Biochemist: The starting design is a 70-residue minibinder against the enterobacterial chaperone SicP.

Target: MYQHERIISEAGKILGLPLDFDEEGQCALQFDENLFVSFQIWKNDTWLLTGLLLDTLPSEPDNAFWKKIMVLNSELAMENAGNLVYSENDNALLLIDTVTDLSNAYAIVAHLENFVNRQESLIQVLQ

Binder: RLDELENVARIEIAHVVYDDDGRIAVEYFRFVDADGRPVGAARRRPDDGRIRIIRPTNRPPNIPRFPARR

Backbone model:
Amino acid sequence: MYQHERIISEAGKILGLPLDFDEEGQCALQFDENLFVSFQIWKNDTWLLTGLLLDTLPSEPDNAFWKKIMVLNSELAMENAGNLVYSENDNALLLIDTVTDLSNAYAIVAHLENFVNRQESLIQVLQ
Amino acid sequence: RLDELENVARIEIAHVVYDDDGRIAVEYFRFVDADGRPVGAARRRPDDGRIRIIRPTNRPPNIPRFPARR
């Protein structure tokens, strides 16, 4: 059984910030001016790690746009590095990964570091 | 250099990550005000020379809450 509040607080100590989950199980962070990321409690032993790639898709995306998304997803699958996901309700493109080693705050912070670096690279490719 | 740094009284090392060769891979810093309250954080990787500012946010735009597993 994981104490999610204790675990996120320990990750925060490593990062230098007081972190907690809100009442809906989300802890949201901003890196620099443009990298928005959240942890979300998903299962007892699993958090989702979600990063914003495009906050709004271009109007009427063409087939080339979607092919690019699927090619990038293929590369992510080969690296076991998460997925590109379209959120229809928000018309947004997201990077989503799972965090399953919740017993080790250092591993969580390392996972976050790698995730944010990938998020930034994907944003650059999508522009 | 004007914004969140105006309240910073001290910068402290929060954590250092070392690579397999024993070199610094990532440094995390906390920024504290005169009362010792955290006002921000930063991460630095020596190999890319970049400093990345980290701060909490109330809710990032367009990141949905996915349903929790029942």

How does it sit?

Structural biologist: All structures and binding outcomes here are computed predictions, not measurements. The binder's fourth strand and adjoining loop pair with the target's backbone at A28, Q30 and D32. Its other strands cover the area around target I14 and E113, while its tail crosses the target's sheet toward W42. Each step is compared with the reference, the best design so far.

Biochemist: Would the R59I, R65M variant bind more weakly or more strongly?

Structural biologist: Probably neither; the prediction is roughly equal, so the reference stays. Both tail arginines give up salt bridges to target E24, and R65 also to D22. The replacements rest against target Q26 and nearby residues, perhaps compensating.

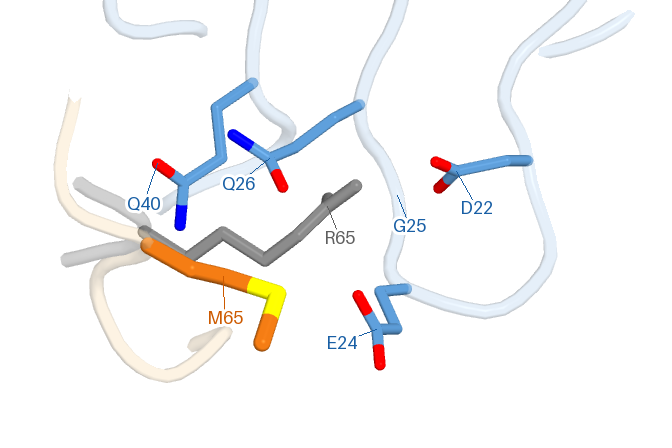
R65M near target D22, E24 and Q26, with the old side chain gray, the new one orange and target residues blue. Only one of the repeated predictions is pictured each time, with dashes for its possible hydrogen bonds; the text counts only contacts that most of the models share.

Biochemist: Does R30Y improve the fit?

Structural biologist: No, predicted binding worsens, and the mutation is dropped. Either residue on the second strand touches target G16. Binder A41 loses that glycine while binder E4 reaches target E33, which doesn't clearly explain the decline.

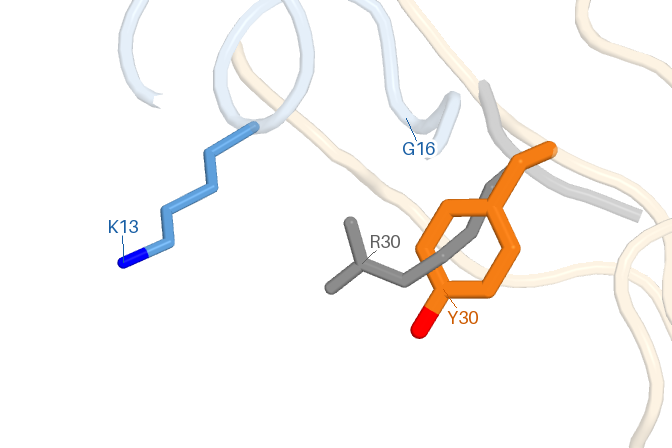
R30Y beside target K13 and G16.

Biochemist: Would P56R help or hurt?

Structural biologist: It is predicted to help, and joins the reference. Proline touches only target L17. Arginine adds target L19, hydrogen bonds to the P18 and D20 backbone, and a salt bridge with D20. The extra reach may matter, as may removing a proline from the fourth strand.

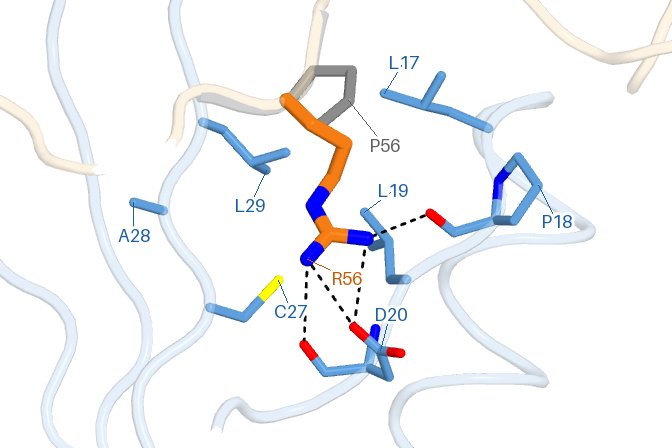
P56R among target L17, P18, L19 and D20.

Biochemist: What happens to binding with P61K?

Structural biologist: It is expected to stay put, so proline remains. This tail position loses target F36, and lysine only grazes target D90. Neighboring binder residues find new contacts, possibly offsetting the loss.

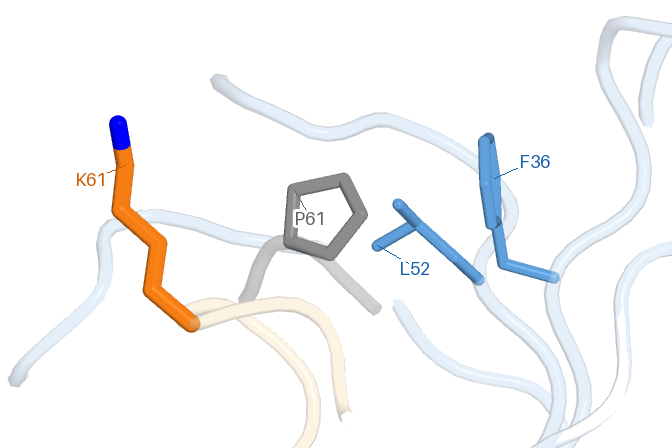
P61K near target F36 and L52.

Biochemist: Pick the word for R52Y with F66L: stronger or weaker?

Structural biologist: Weaker, by a large predicted margin, so both are discarded. On the fourth strand, tyrosine forfeits salt bridges to target D32 and E120, a hydrogen bond to N117, and contact with F31 and V116. In the tail, leucine loses phenylalanine's hold on target Q40, L48 and I96. Either mutation could be responsible.

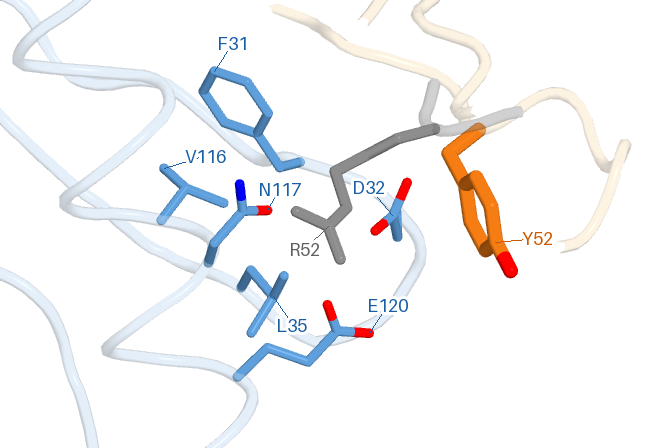
R52Y among target F31, D32, V116 and E120.

Biochemist: Would P38V with R43I be expected to raise or lower binding?

Structural biologist: Raise it, most likely, and both are carried forward. Valine, in a loop, keeps target P18 and adds L17. Isoleucine, on the third strand, gives up polar bonds to target E113 and N117 but lies against L15 and E113. Covering these leucines with nonpolar side chains plausibly helps, though neither mutation is isolated.

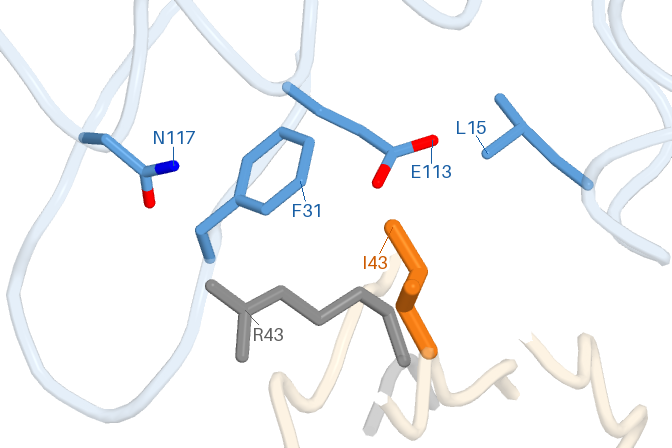
R43I near target L15, E113 and N117.

Biochemist: Would the I63L, P64N variant bind more weakly or more strongly than that reference?

Structural biologist: The prediction is roughly equal, and neither is kept. Leucine sits more loosely on target T50, while asparagine trades target L94 for a hydrogen bond to Q26. Binder P61 moves onto target T50, suggesting an adaptable tail.

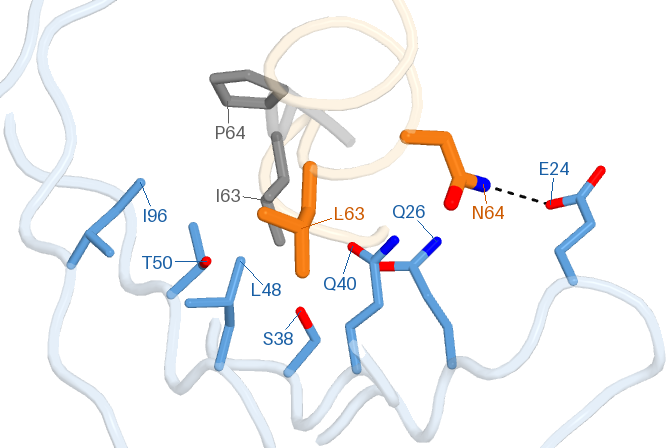
I63L and P64N near target Q26, Q40 and T50.

Biochemist: Does I63A improve complementarity?

Structural biologist: No, modelled binding is unchanged, so isoleucine stays. The short alanine hardly reaches target T50, but binder P61 settles against target F36, T50 and L52, perhaps filling in.

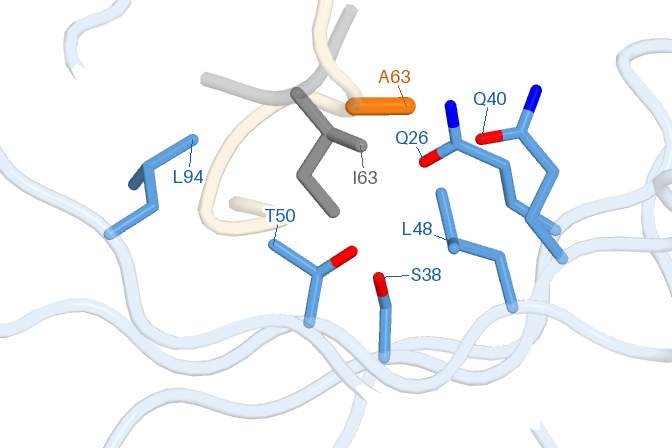
I63A near target Q26 and T50.

Biochemist: Would R52Y with T57I help or hurt?

Structural biologist: Neither, really, in the prediction, so the reference stands. Tyrosine again lacks the salt bridges, but here retains target F31 and V116, adds L35, and hydrogen bonds to N117 and E120. Isoleucine, just past the fourth strand, preserves backbone pairing and adds target F36. This casts suspicion on F66L in the earlier decline, although the reference and partner mutation both differ.

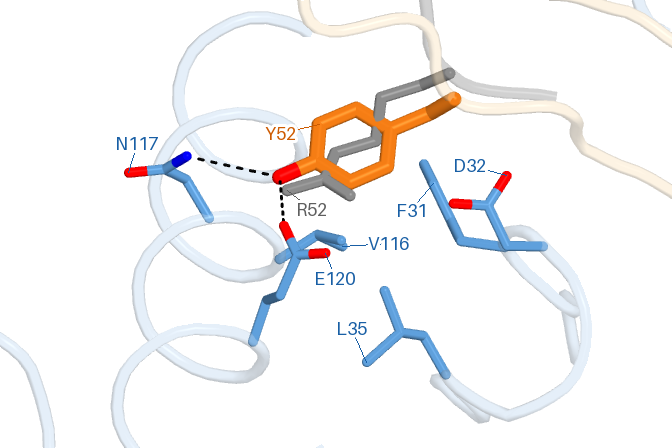
R52Y among target F31, L35, N117 and E120.

Biochemist: What happens with A68S and R69K?

Structural biologist: Predicted binding stays put, and neither is adopted. Both new residues, near the tail's tip, merely brush target W42, and arginine's contact with target K43 disappears. The tip seems to contribute little.

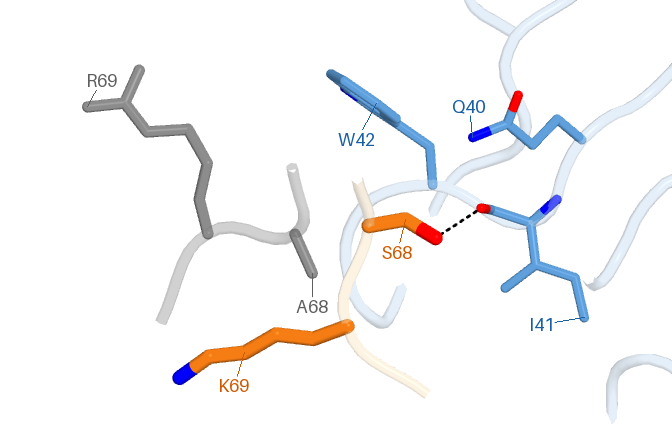
A68S and R69K near target Q40, I41 and W42, with the old binder laid onto the new pose.

Biochemist: Stronger or weaker for F29E with R56L?

Structural biologist: Neither; computed binding is about equal, and the reference holds. Binder position 29, on the second strand, scarcely meets target L15 either way. Leucine touches target P18 in place of arginine's contacts with L17, L19 and D20. So that salt bridge may be dispensable, and replacing proline may explain part of the earlier gain.

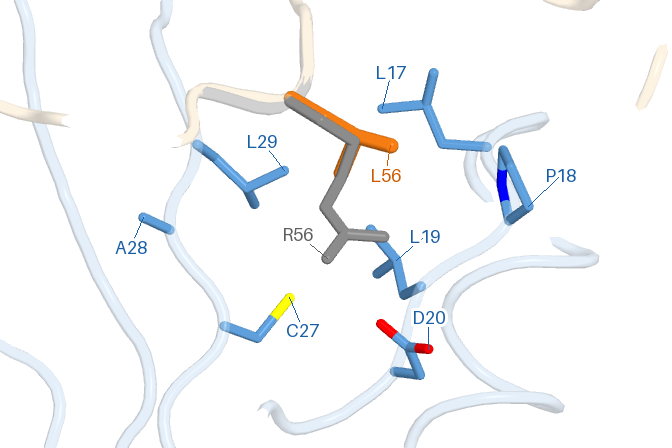
R56L among target L17, P18, L19 and D20.

Biochemist: Would N62A be expected to raise or lower binding?

Structural biologist: It would likely do neither, so asparagine stays. Both residues lean on target D90 from the tail, suggesting that the amide isn't needed.

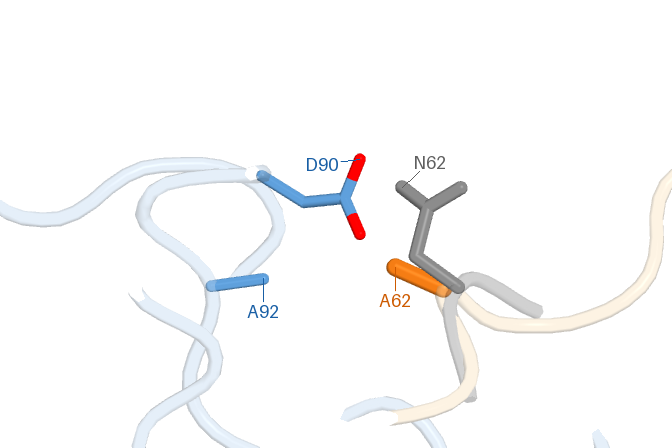
N62A beside target D90 and A92.

Biochemist: Would N62A together with R50D bind more weakly or more strongly?

Structural biologist: They are predicted to leave binding about level, and aren't retained. Alanine still meets target D90. On the fourth strand, aspartate loses arginine's salt bridge to target E120 and hydrogen bond to N117. The contacts don't explain why this charge reversal is tolerated.

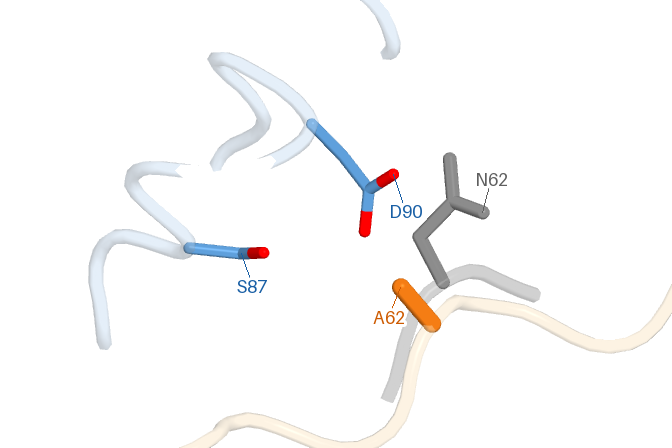
N62A beside target S87 and D90.

Biochemist: Does P61W with I63S improve the fit?

Structural biologist: No, expected binding is unchanged, as is the reference. Tryptophan spreads over target F36, V37, L52 and L94, while serine lets go of T50. One tail position may recover the nonpolar contact that the other loses.

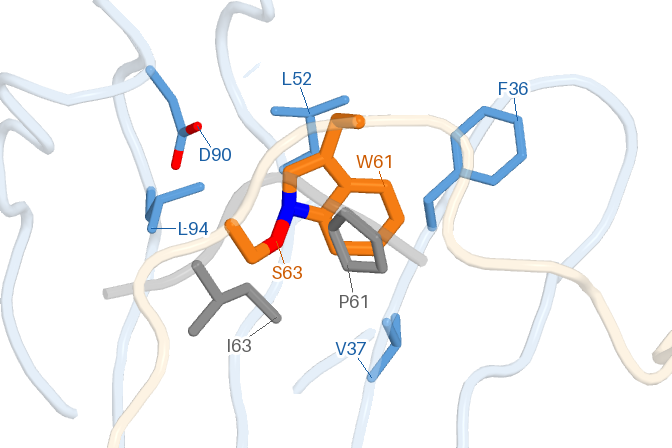
P61W and I63S near target F36, V37, L52 and L94, with the old binder laid onto the new pose.

Biochemist: Would D48T with T57V help or hurt?

Structural biologist: Help, according to the prediction, and both enter the reference. Binder loop position 48 has no lasting target contact before or after. Valine keeps threonine's backbone bond to target A28 and its contacts with A28, L29 and Q30. Swapping a hydroxyl for a methyl may suit that largely nonpolar spot, but the contacts don't establish which mutation matters.

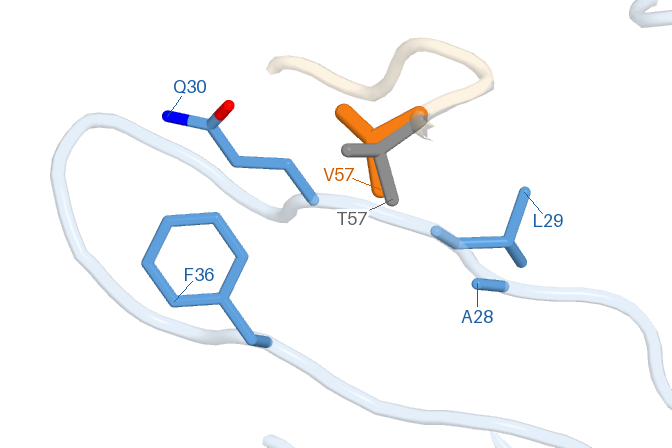
T57V against target A28, L29 and Q30.

Biochemist: What happens with I53Y?

Structural biologist: Modelled binding holds steady, so isoleucine remains. This fourth-strand position bonds to target D32 through its backbone, which tyrosine does equally well.

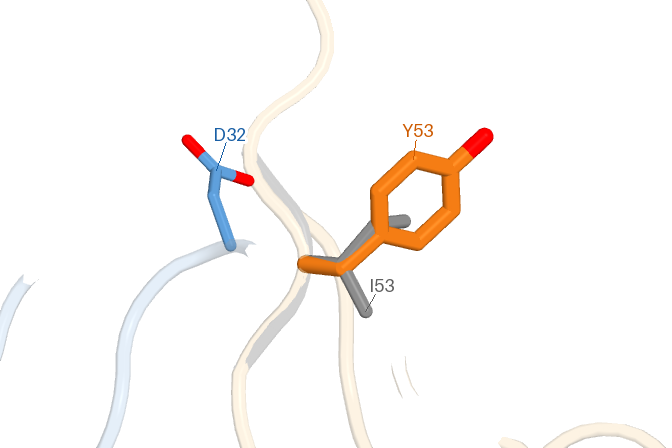
I53Y beside target D32.

Biochemist: Stronger or weaker for I54W with R56K?

Structural biologist: Weaker, as predicted, so neither is kept. On the fourth strand, tryptophan retains target L15, L17, L29 and F31 and adds L19. Lysine keeps the salt bridge to target D20 and gains L29, but loses L17 and the hydrogen bond to P18. The bulky ring may crowd the patch, though lysine could also contribute.

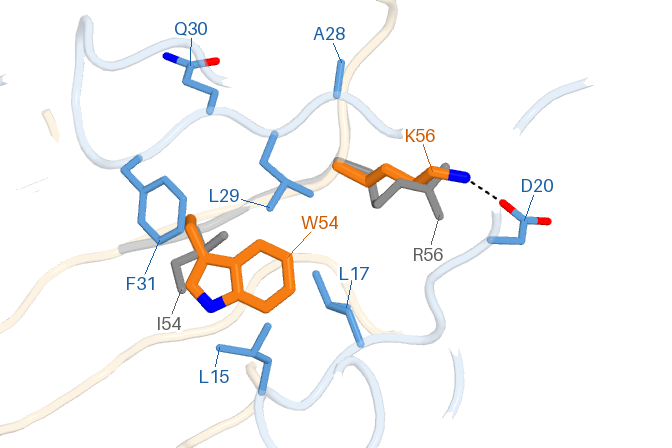
I54W and R56K among target L15, L17, D20, L29 and F31.

Biochemist: Would R52I with I63Y be expected to raise or lower binding?

Structural biologist: Lower it, most likely, so the reference stays. Isoleucine keeps only target F31, losing D32, V116, N117 and E120. Tyrosine gains hydrogen bonds to target S38 and T50 but leaves F36 and L52. Losing the polar links at binder position 52 is a plausible cause, though not an isolated one.

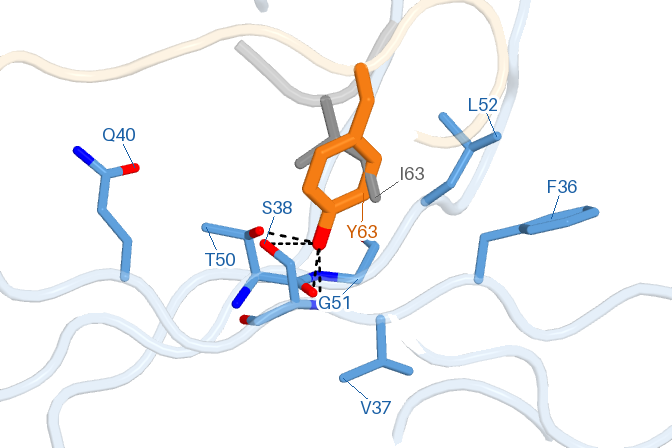
I63Y among target F36, S38, T50 and L52.

Biochemist: Which design comes out best overall?

Structural biologist: The one carrying P38V, R43I, D48T, P56R and T57V. It is predicted to bind far better than the start, with a confidently modelled interface.

Final binder: RLDELENVARIEIAHVVYDDDGRIAVEYFRFVDADGRVVGAAIRRPDTGRIRIIRRVNRPPNIPRFPARR

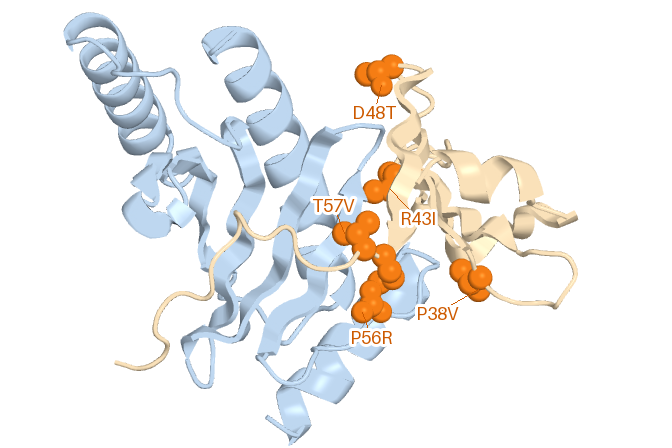
The final complex, with the target pale blue, the binder pale orange and side chains that differ from the start as orange spheres.

Biochemist: So what does this target want from a binder?

Structural biologist: The predictions favor backbone pairing from binder positions 53, 55 and 57 to target D32, Q30 and A28, with valine at 57. Beside that, they favor modest nonpolar side chains, binder V38, I43 and I54, over target L15 and L17. Arginine beats proline at binder 56, though leucine also appears tolerated.

Binder 52 seems to need a long side chain that touches target F31 and V116 while bonding to N117 and E120. Arginine does this, and tyrosine only sometimes. In the tail, binder F66 against target L48 and I96 looks worth preserving, whereas most mutations from binder 59 to 65 make little difference.

The predictions disfavor R30Y and the pairs R52Y with F66L, I54W with R56K, and R52I with I63Y. Each introduces a large aromatic residue, yet such residues are tolerated at binder 53 and 61, so added bulk has to be judged site by site.